# Side-chain changes in an antibody Fv directed at a halobacterial output domain

The target was a halobacterial output domain-containing protein from Natrialbaceae, possibly a single domain of it.

Target sequence: MESVEFVDDDGVYRAEYDSSQDQPSLAIVAVIAAADQSALSELPPLYSAIDTDALNELFSTTATEGQRKGRLSFPYEGFEVTVSSEGVIEAKPTENA

Starting Fv sequence: VH: QVQLQQSGPELVRPGASVKMSCKASGYNFLDDQMHWVKQRPGQALEWIGMILPYFSVTTLNQKFRGKATLNVDKSSNTAYMQLSSLTSEDSAVYYCARFSGYIDYWGQGTTLTVSS VL: DIQMTQSPASLSASVGETVTITCRASENVGKKLTWYQQKQGKSPQLLVYNADNLGEGVPSRFSGSGSGTQFSLKINSLQPEDFGGYFCQHRYRLPWTFGGGTKLEVK

Predicted complex (target, then binder):
């Protein structure tokens, strides 16, 4: 994962990450740190918002076999975070940021 | 004490590339975003983009996609910006700035002059 | 992109006067607005963050106010060192954009 982009048409921050190289949990933190515009040290740990072990297991490349769930959404730090099996992370700002 | 020390002025020809640096001290370089801003006389400041050094993750203003490339050297606490395919429109003062919830410290600026 | 419209573009005032500079955002940016001072030939310096919080070491004669789309920077009892440039900037979402600036000149 190298860049985070704000997509005007969808109103979201979007990034792609290589799920064979990076864990989804770390990629989510990187996206939120870039989008939230807060100091990295001020972000609460991701595990306070979602089970990070389950998240990483669900979206790892070895876990995409069969009929795995292709998309997961949860709130974190004023965003609705969406992770897809294609290795896309989206963060949509919520009204109460 | 937070300090951002930028590299010296550059005089280059059109079509060349330039790489400028911003050396940080006095804070945890890895944790805070480093932003880059362009200032031309008589114009509003333009946000170029940012890099978060811990992840080496970047966000660029769409206007600077293909023009600016941001990198860091974590071992020397230094951020870099490369500008490519230079034209006279790239002549400006370029600042690095630290973000830790808001921008609180700016480098002294690097003046780039692109002259034929 | 969120457009930031700053007014006035220039302002003449005397030492001791009180001046107000305004900034308007094309969209609601909440309180995620920053004011900077930039003296000629120098880098910008933080004055106000989050619309109404003074930066460290900034004199209390400076104050910021507003939220949403309309913001003001007020300078009470101008001092000689206050003449120079002033800019607003939002951080509500990327890309960040700046106001066009106000040049504050001595009358």
């Amino acid at each position: 994962m190298e860049s985070v982009e704000f997509v005007d048409d969808d109103g979201v921050y979007r990034a792609e990450y290589d799920s064979s190289q990076d864990q989804p949990s770390l990629a989510i933190v990187a996206v939120i740190a870039a989008a939230d515009q807060s100091a990295l040290s001020e972000l609460p740990p991701l595990y306070s918002a979602i089970d990070t072990d389950a998240l990483n297991e669900l979206f790892s490349t070895t876990a995409t076999e069969g009929q795995r769930k292709g998309r997961l959404s949860f709130p974190y730090e004023g965003f609705e975070v969406t992770v897809s099996s294609e290795g896309v992370i989206e963060a949509k700002p919520t009204e109460n940021a | 004490q937070v300090q951002l020390q930028q590299s010296g002025p550059e005089l280059v020809r059109p079509g060349a590339s330039v790489k400028m640096s911003c050396k940080a001290s006095g804070y945890n370089f890895l944790d805070d975003q480093m932003h880059w801003v362009k200032q031309r006389p008589g114009q509003a400041l333009e946000w170029i983009g940012m890099i978060l050094p811990y992840f080496s993750v970047t966000t660029l203003n769409q206007k600077f996609r293909g023009k600016a490339t941001l990198n860091v050297d974590k071992s020397s606490n230094t951020a870099y910006m490369q500008l490519s395919s230079l034209t006279s429109e790239d002549s400006a003062v370029y600042y690095c700035a630290r973000f830790s919830g808001y921008i609180d410290y700016w480098g002294q600026g690097t003046t780039l002059t692109v002259s034929s | 992109d969120i457009q930031m419209t700053q007014s006035p573009a220039s302002l003449s005032a005397s030492v001791g006067e009180t001046v107000t500079i305004t900034c308007r955002a094309s969209e609601n940016v909440g309180k995620k607005l920053t004011w900077y001072q930039q003296k000629q030939g120098k880098s910008p310096q933080l004055l106000v963050y989050n619309a109404d919080n003074l930066g460290e070491g900034v004199p209390s004669r400076f104050s910021g106010s507003g939220s949403g789309t309309q913001f003001s920077l007020k300078i009470n009892s101008l001092q000689p060192e206050d003449f120079g440039g002033y800019f607003c900037q939002h951080r509500y979402r990327l890309p960040w954009t700046f106001g066009g600036g106000t040049k504050l000149e001595v009358k």

Residues are numbered sequentially along each chain, not by an antibody scheme. All structures and binding outcomes here were predicted by computation, and none was measured.

The site joined the target's N-terminal residues and nearby strands to a helical stretch spanning roughly L26 to E42. In the starting model, heavy M50, L52, Y54 and F55 of CDR-H2 covered a nonpolar patch formed by target V29, A30, A33, A34 and L40. Heavy T58 paired backbone to backbone with target E2 and V4, heavy D31 did likewise with target L40, and framework heavy R65 formed a salt bridge with target E5. CDR-L3 reached target Y13 and Q37.

## 1. Light Y92→K

Light Y92, in CDR-L3, only grazed target Q37. With Y92→K in the binder, predicted affinity held about level, and the change was not kept. The lysine brushed target A97, and heavy D31 gained a hydrogen bond to target S41. The position probably contributed too little for the swap of a ring for a charge to matter.

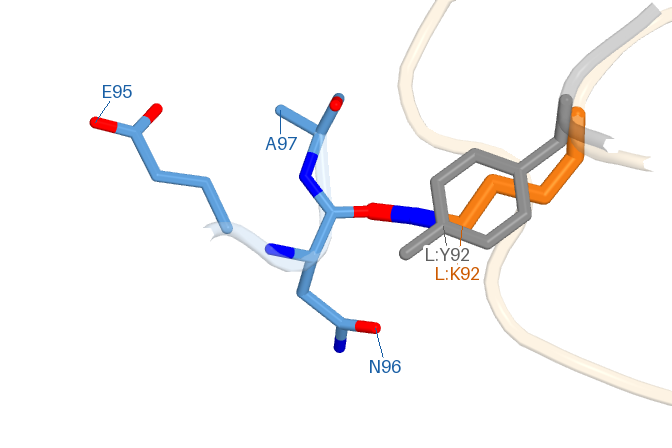
Light Y92→K with target E95, N96 and A97, showing the old side chain in gray, the new one in orange and the target in blue. Only one of the repeated predictions is pictured each time, with dashes for its possible hydrogen bonds; the text follows the consensus of the predictions, so the two can differ.

## 2. Heavy G101→P and light L94→G

Heavy G101, in CDR-H3, lightly touched target Q37 and A39, while light L94, in CDR-L3, rested against target Y13. Relative to the best design so far, the pair weakened the predicted association and was dropped. The proline met target E42, and the glycine made a backbone hydrogen bond to target Y13 but had no side chain to cover the ring. Either that loss or a stiffer CDR-H3 could have been responsible.

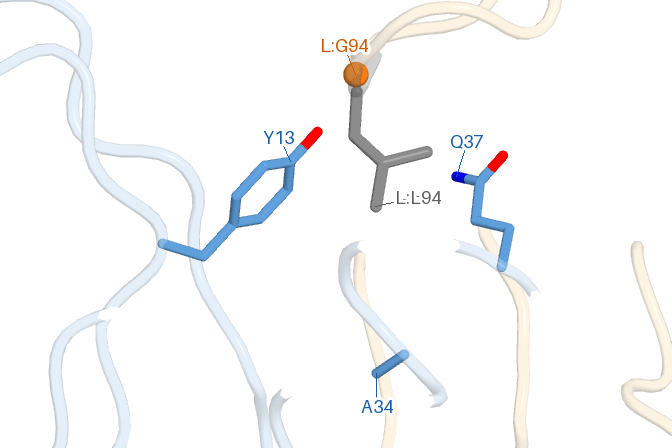
Light L94→G with target Y13, A34 and Q37.

## 3. Heavy V57→L and light L94→E

Heavy V57, in CDR-H2, lay against target M1 and S3, and light L94 against target Y13. Modelled binding suffered badly with these changes, and both were discarded. The mutant could not be placed reliably on the target. Glutamate may have been unwelcome on this acidic protein, or leucine too long beside the backbone pairing at heavy T58.

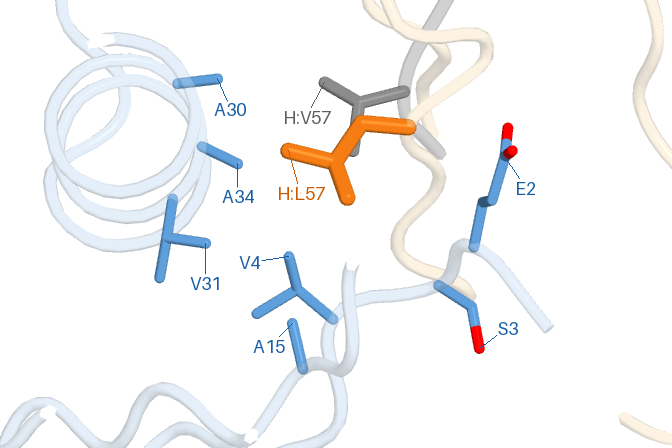
Heavy V57→L with target residues including E2, S3, V4 and A30.

## 4. Heavy Q33→L

Heavy Q33, in CDR-H1, hydrogen-bonded to the backbone of target A33. The predicted effect of Q33→L was much weaker binding, so the starting design stood. No dependable model of the complex emerged. Leucine cannot make that side-chain hydrogen bond, which may have helped position the binder in this background.

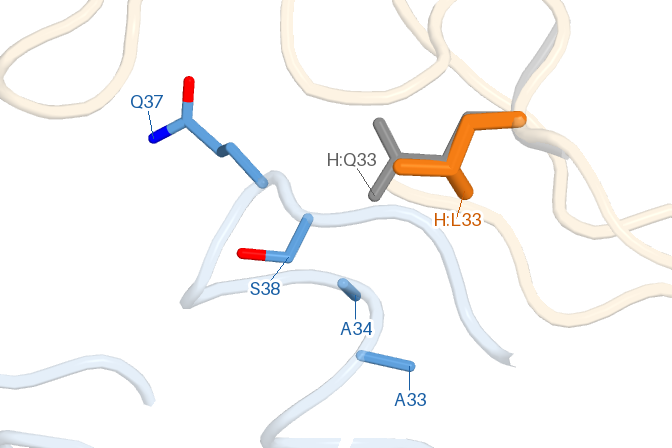
Heavy Q33→L, laid onto the earlier design's pose, with target A33, A34, Q37 and S38.

## 5. Light R91→L

Light R91, in CDR-L3, made only marginal contact with target Q37. When leucine replaced it, predicted affinity fell sharply, and the change was rejected. The mutant's placement was uncertain, and so slight a contact did not explain the loss. The arginine may have supported neighbouring loops or offset the target's negative charge.

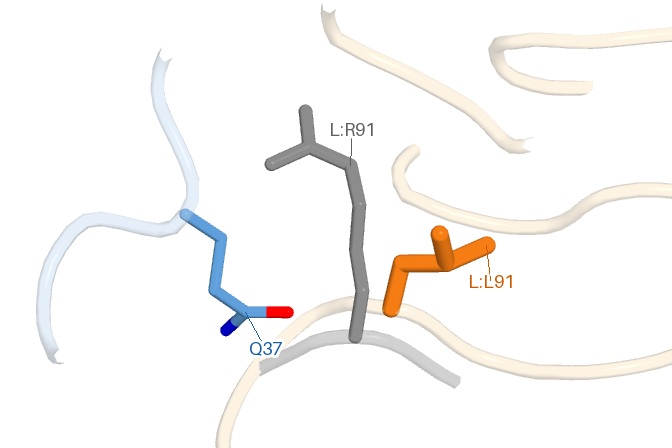
Light R91→L with target Q37.

## 6. Heavy L52→V and light W96→P

Heavy L52, in CDR-H2, sat against target A33. Light W96, in CDR-L3, both leaned on target Q37 and hydrogen-bonded to it. Together the changes strengthened the computed association, and this mutant became the best design so far.

The valine touched both target A33 and A34, whereas the proline kept only a faint contact with target Q37. A shorter side chain may have fitted the flat alanine surface more closely, or removing the tryptophan may have relieved crowding. Neither change was tested alone.

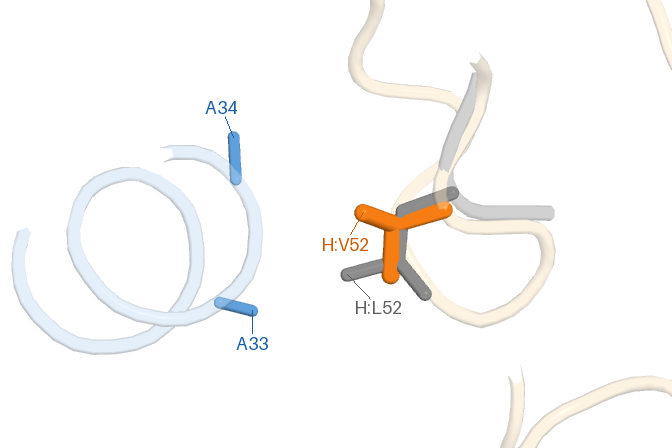
Heavy L52→V with target A33 and A34.

## 7. Heavy F55→H and light R93→F

Heavy F55, in CDR-H2, covered target V29, A30, A33 and L40, and light R93, in CDR-L3, lay along target F6. Predicted binding suffered severely with this pair, which was not retained. No trustworthy arrangement of the complex was found. A polar histidine would plausibly suit the nonpolar patch poorly, although the loss of the arginine could also have contributed.

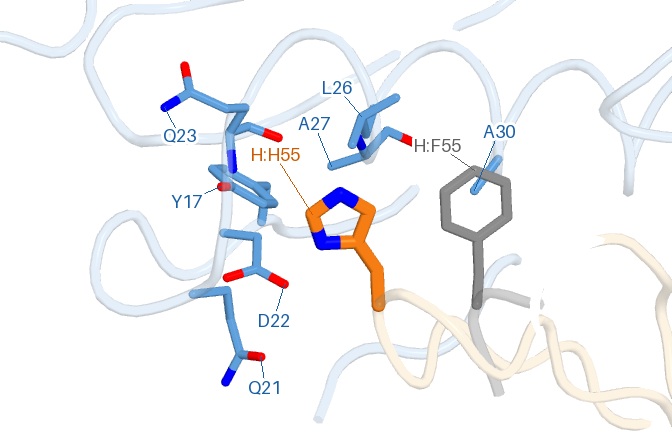
Heavy F55→H with target residues including Q23, L26, A27 and A30.

## 8. Heavy D104→S

Heavy D104, in CDR-H3, had no persistent contact with the target. The expected effect of D104→S was stronger binding, and the change was carried forward. The serine also stayed clear of the target, but heavy Q33 took over from heavy F99 in packing against target Q37. The benefit was presumably indirect, through altered loop shape or less negative charge near an acidic partner.

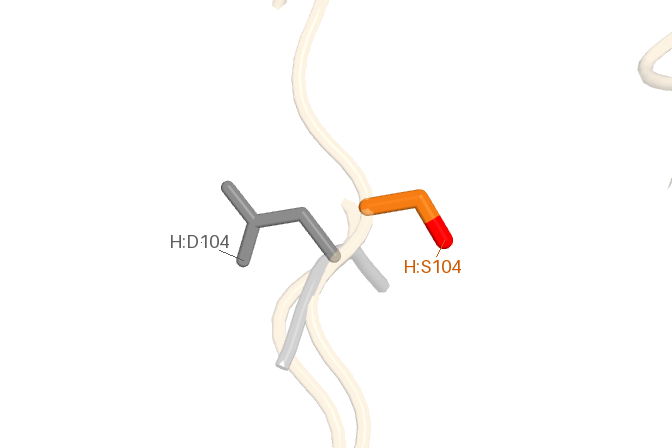
Heavy D104→S, with no target residue near enough to be drawn.

## 9. Heavy Q33→L and heavy S56→G

Heavy Q33 now hydrogen-bonded to the backbone of target A33 and D36 and lay against target Q37. Heavy S56, in CDR-H2, skimmed target E2. With both changes in the binder, predicted affinity stayed about the same, and neither was adopted.

The leucine fitted against target Q37 and S38, and the glycine still skimmed target E2. Heavy D32 gained contact with target A39, heavy V52 lost target A33, and light D1 no longer sat near the like-charged target D8. New packing may have offset the lost hydrogen bonds. The contrast with mutant 4 suggested that the intervening changes, or the glycine, had made leucine tolerable.

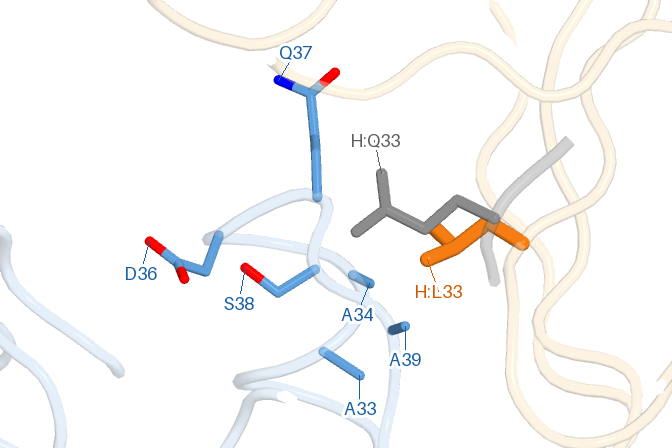
Heavy Q33→L with target A33, A34 and D36 to A39.

## 10. Heavy S56→V

Heavy S56 lay at the fringe of the interface, just reaching target E2. Relative to the best design so far, S56→V did not appreciably alter the predicted association, and serine was retained. The valine made the same glancing contact, probably finding little surface to bury.

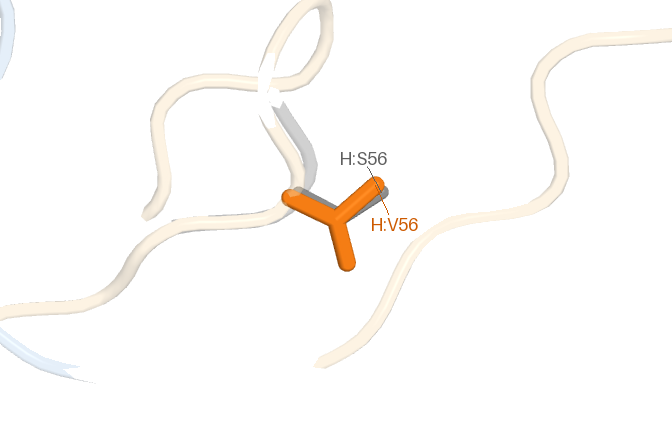
Heavy S56→V, with no target residue close enough to appear.

## 11. Heavy Q33→L and heavy P53→V

Heavy Q33 still bonded to the backbone of target A33 and D36 and touched target Q37, while heavy P53, in CDR-H2, had no lasting target contact. Modelled binding improved with the pair, giving a new best design so far.

The leucine again met target Q37 and S38, and the valine remained off the target. Heavy D32 reached target A39, and light R91 gained a hydrogen bond to the backbone of target Q37. Replacing proline may have let CDR-H2 settle around the leucine, but P53→V was never tested alone, so the gain belonged to the combination.

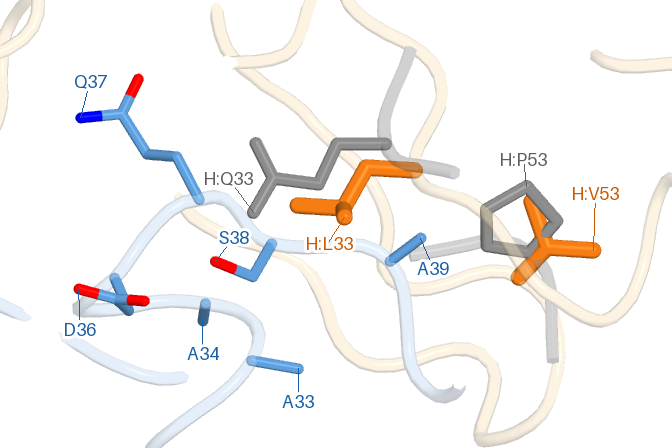
Heavy Q33→L and P53→V with target A33, A34 and D36 to A39.

## 12. Light L94→F

Light L94 contacted target Y13 and Q37, and its backbone hydrogen-bonded to target Y13. With L94→F, binding was predicted to be neither stronger nor weaker, so leucine stayed. The ring spread across target F6, Y13, A34 and Q37, but the backbone bond was no longer seen. Wider nonpolar coverage may simply have balanced that loss.

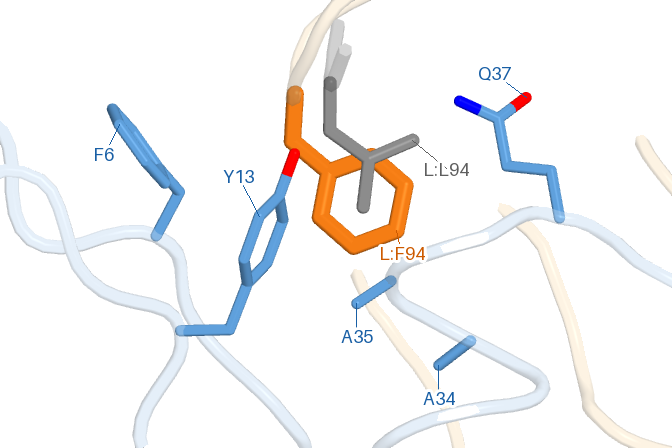
Light L94→F with target F6, Y13, A34, A35 and Q37.

## 13. Heavy F55→L

Heavy F55 by now spanned target L26, V29, A30 and L40. With leucine in its place, predicted affinity dropped steeply, and the change was discarded.

The leucine kept target L26 and A30 but missed V29 and L40. Heavy V57 shifted from target S3 to A30, heavy T58 exchanged its backbone pairing with target E2 for a bond to S3, and heavy D32 lost target A39. Hydrophobicity alone seemed insufficient without the reach of the ring.

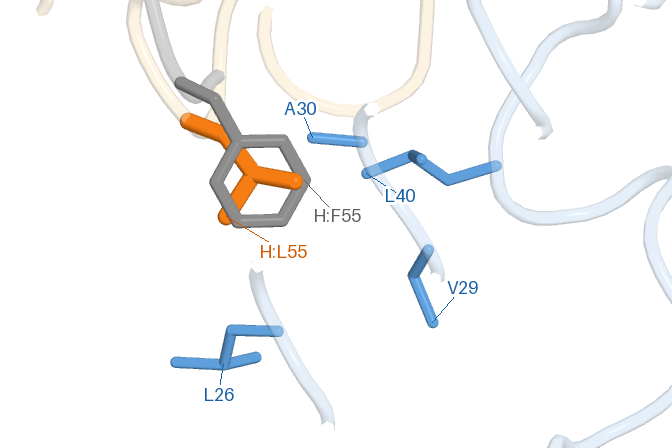
Heavy F55→L with target L26, V29, A30 and L40.

## 14. Heavy Y102→F

Heavy Y102, in CDR-H3, was in slight contact with target E42. Y102→F left the computed association essentially unaltered and was not carried forward. The phenylalanine made no consistent target contact, and light R91 lost its bond to the backbone of target Q37. Neither the hydroxyl nor that bond appeared essential.

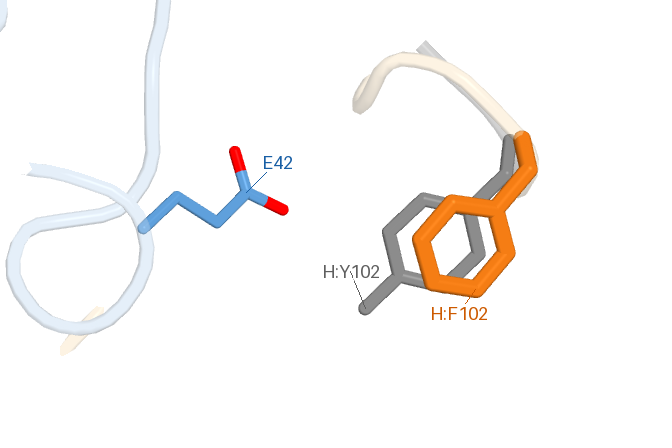
Heavy Y102→F with target E42.

## 15. Heavy Y54→F and heavy F55→P

In CDR-H2, heavy Y54 rested on target L40, and heavy F55 on target L26, V29, A30 and L40. Predicted binding suffered greatly, and the pair was rejected.

Heavy F54 only brushed target L26 and L40, and the proline reached just L26 and A30. Heavy D31 lost its hydrogen bonds to target S41, and heavy V57 left target S3. Losing the aromatic ring at heavy 55 could account for this, as in mutant 13, though a cost from Y54→F could not be excluded.

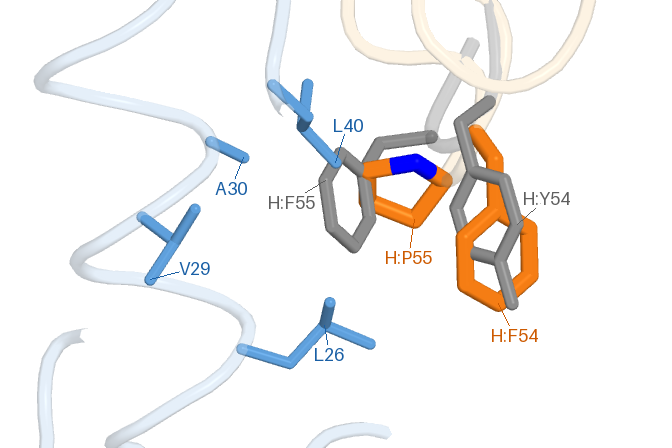
Heavy Y54→F and F55→P with target L26, V29, A30 and L40.

## 16. Heavy F55→N

Heavy F55 bridged target L26, V29, A30 and L40. The predicted effect of F55→N was far weaker binding, and phenylalanine was kept. The asparagine merely grazed target M1, L26 and A30, and heavy D31 lost its hold on target S41. Heavy S100 gained a hydrogen bond to target E42 and light P96 closed on target Q37, but these apparently could not compensate for a small polar residue on the nonpolar patch.

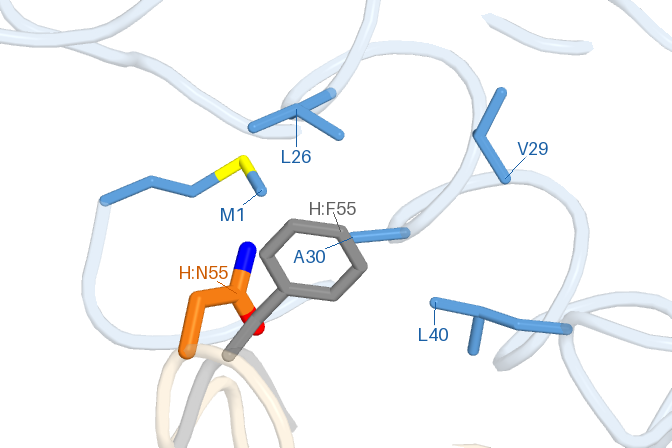
Heavy F55→N with target M1, L26, V29, A30 and L40.

## 17. Heavy V52→I and heavy F99→A

Heavy V52 sat on target A33 and A34, and heavy F99, in CDR-H3, only just touched target Q37. With both changes in the binder, predicted affinity fell, and neither was kept.

The isoleucine additionally reached target A30, the alanine stayed marginal to target Q37, and heavy S100 bonded to target E42. However, heavy F55 lost target L26, heavy D32 lost target A39, and heavy T58 lost a hydrogen bond to target E2. The larger residue may have displaced CDR-H2, or the alanine may have left a cavity within the binder.

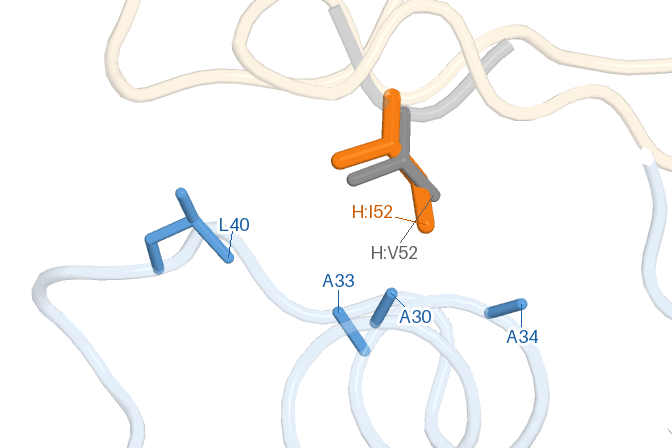
Heavy V52→I with target A30, A33, A34 and L40.

## The best design

Mutant 11 was the best overall, with a confidently modelled interface and far stronger predicted binding than the start. It carried heavy Q33→L, L52→V, P53→V and D104→S, together with light W96→P.

Final sequence: VH: QVQLQQSGPELVRPGASVKMSCKASGYNFLDDLMHWVKQRPGQALEWIGMIVVYFSVTTLNQKFRGKATLNVDKSSNTAYMQLSSLTSEDSAVYYCARFSGYISYWGQGTTLTVSS VL: DIQMTQSPASLSASVGETVTITCRASENVGKKLTWYQQKQGKSPQLLVYNADNLGEGVPSRFSGSGSGTQFSLKINSLQPEDFGGYFCQHRYRLPPTFGGGTKLEVK

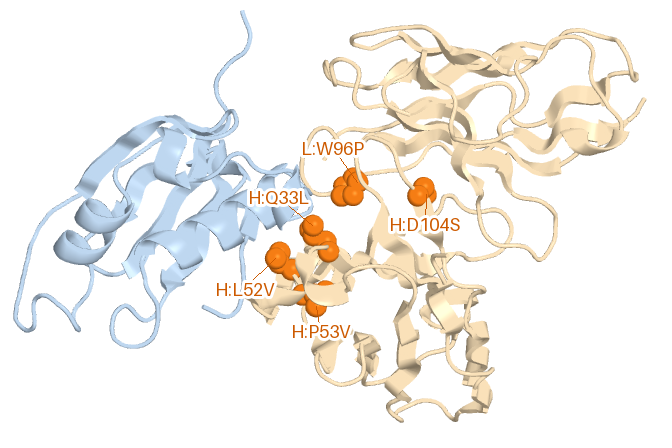
The whole final complex, with the target pale blue, the binder pale orange and side chains that differ from the start as orange spheres.

## What the target wants from a binder

Above all, the predictions favored phenylalanine at heavy 55, covering target L26, V29, A30 and L40. They also favored compact valine at heavy 52 over target A33 and A34, a nonpolar leucine or phenylalanine at light 94 against target Y13, and arginine at light 91 beside target Q37. Leucine at heavy 33 suited target Q37 and S38 only in context, faring best alongside heavy V53. At heavy 104, neutral serine was preferred to aspartate.

Polar contacts framed this core in the final model, although their positions were not varied. Heavy T58 and T59 bonded to the target's N-terminal backbone, heavy D31 bonded to target L40 and S41, and heavy R65 and light K32 formed salt bridges with target E5 and D36, respectively.

The predictions argued against smaller or polar residues at heavy 55 and against leucine at light 91. On the weaker evidence of paired changes, they also discouraged glycine or glutamate at light 94 and extra bulk at heavy 52 or 57. The substitutions tried at heavy 56, heavy 102 and light 92 made little predicted difference.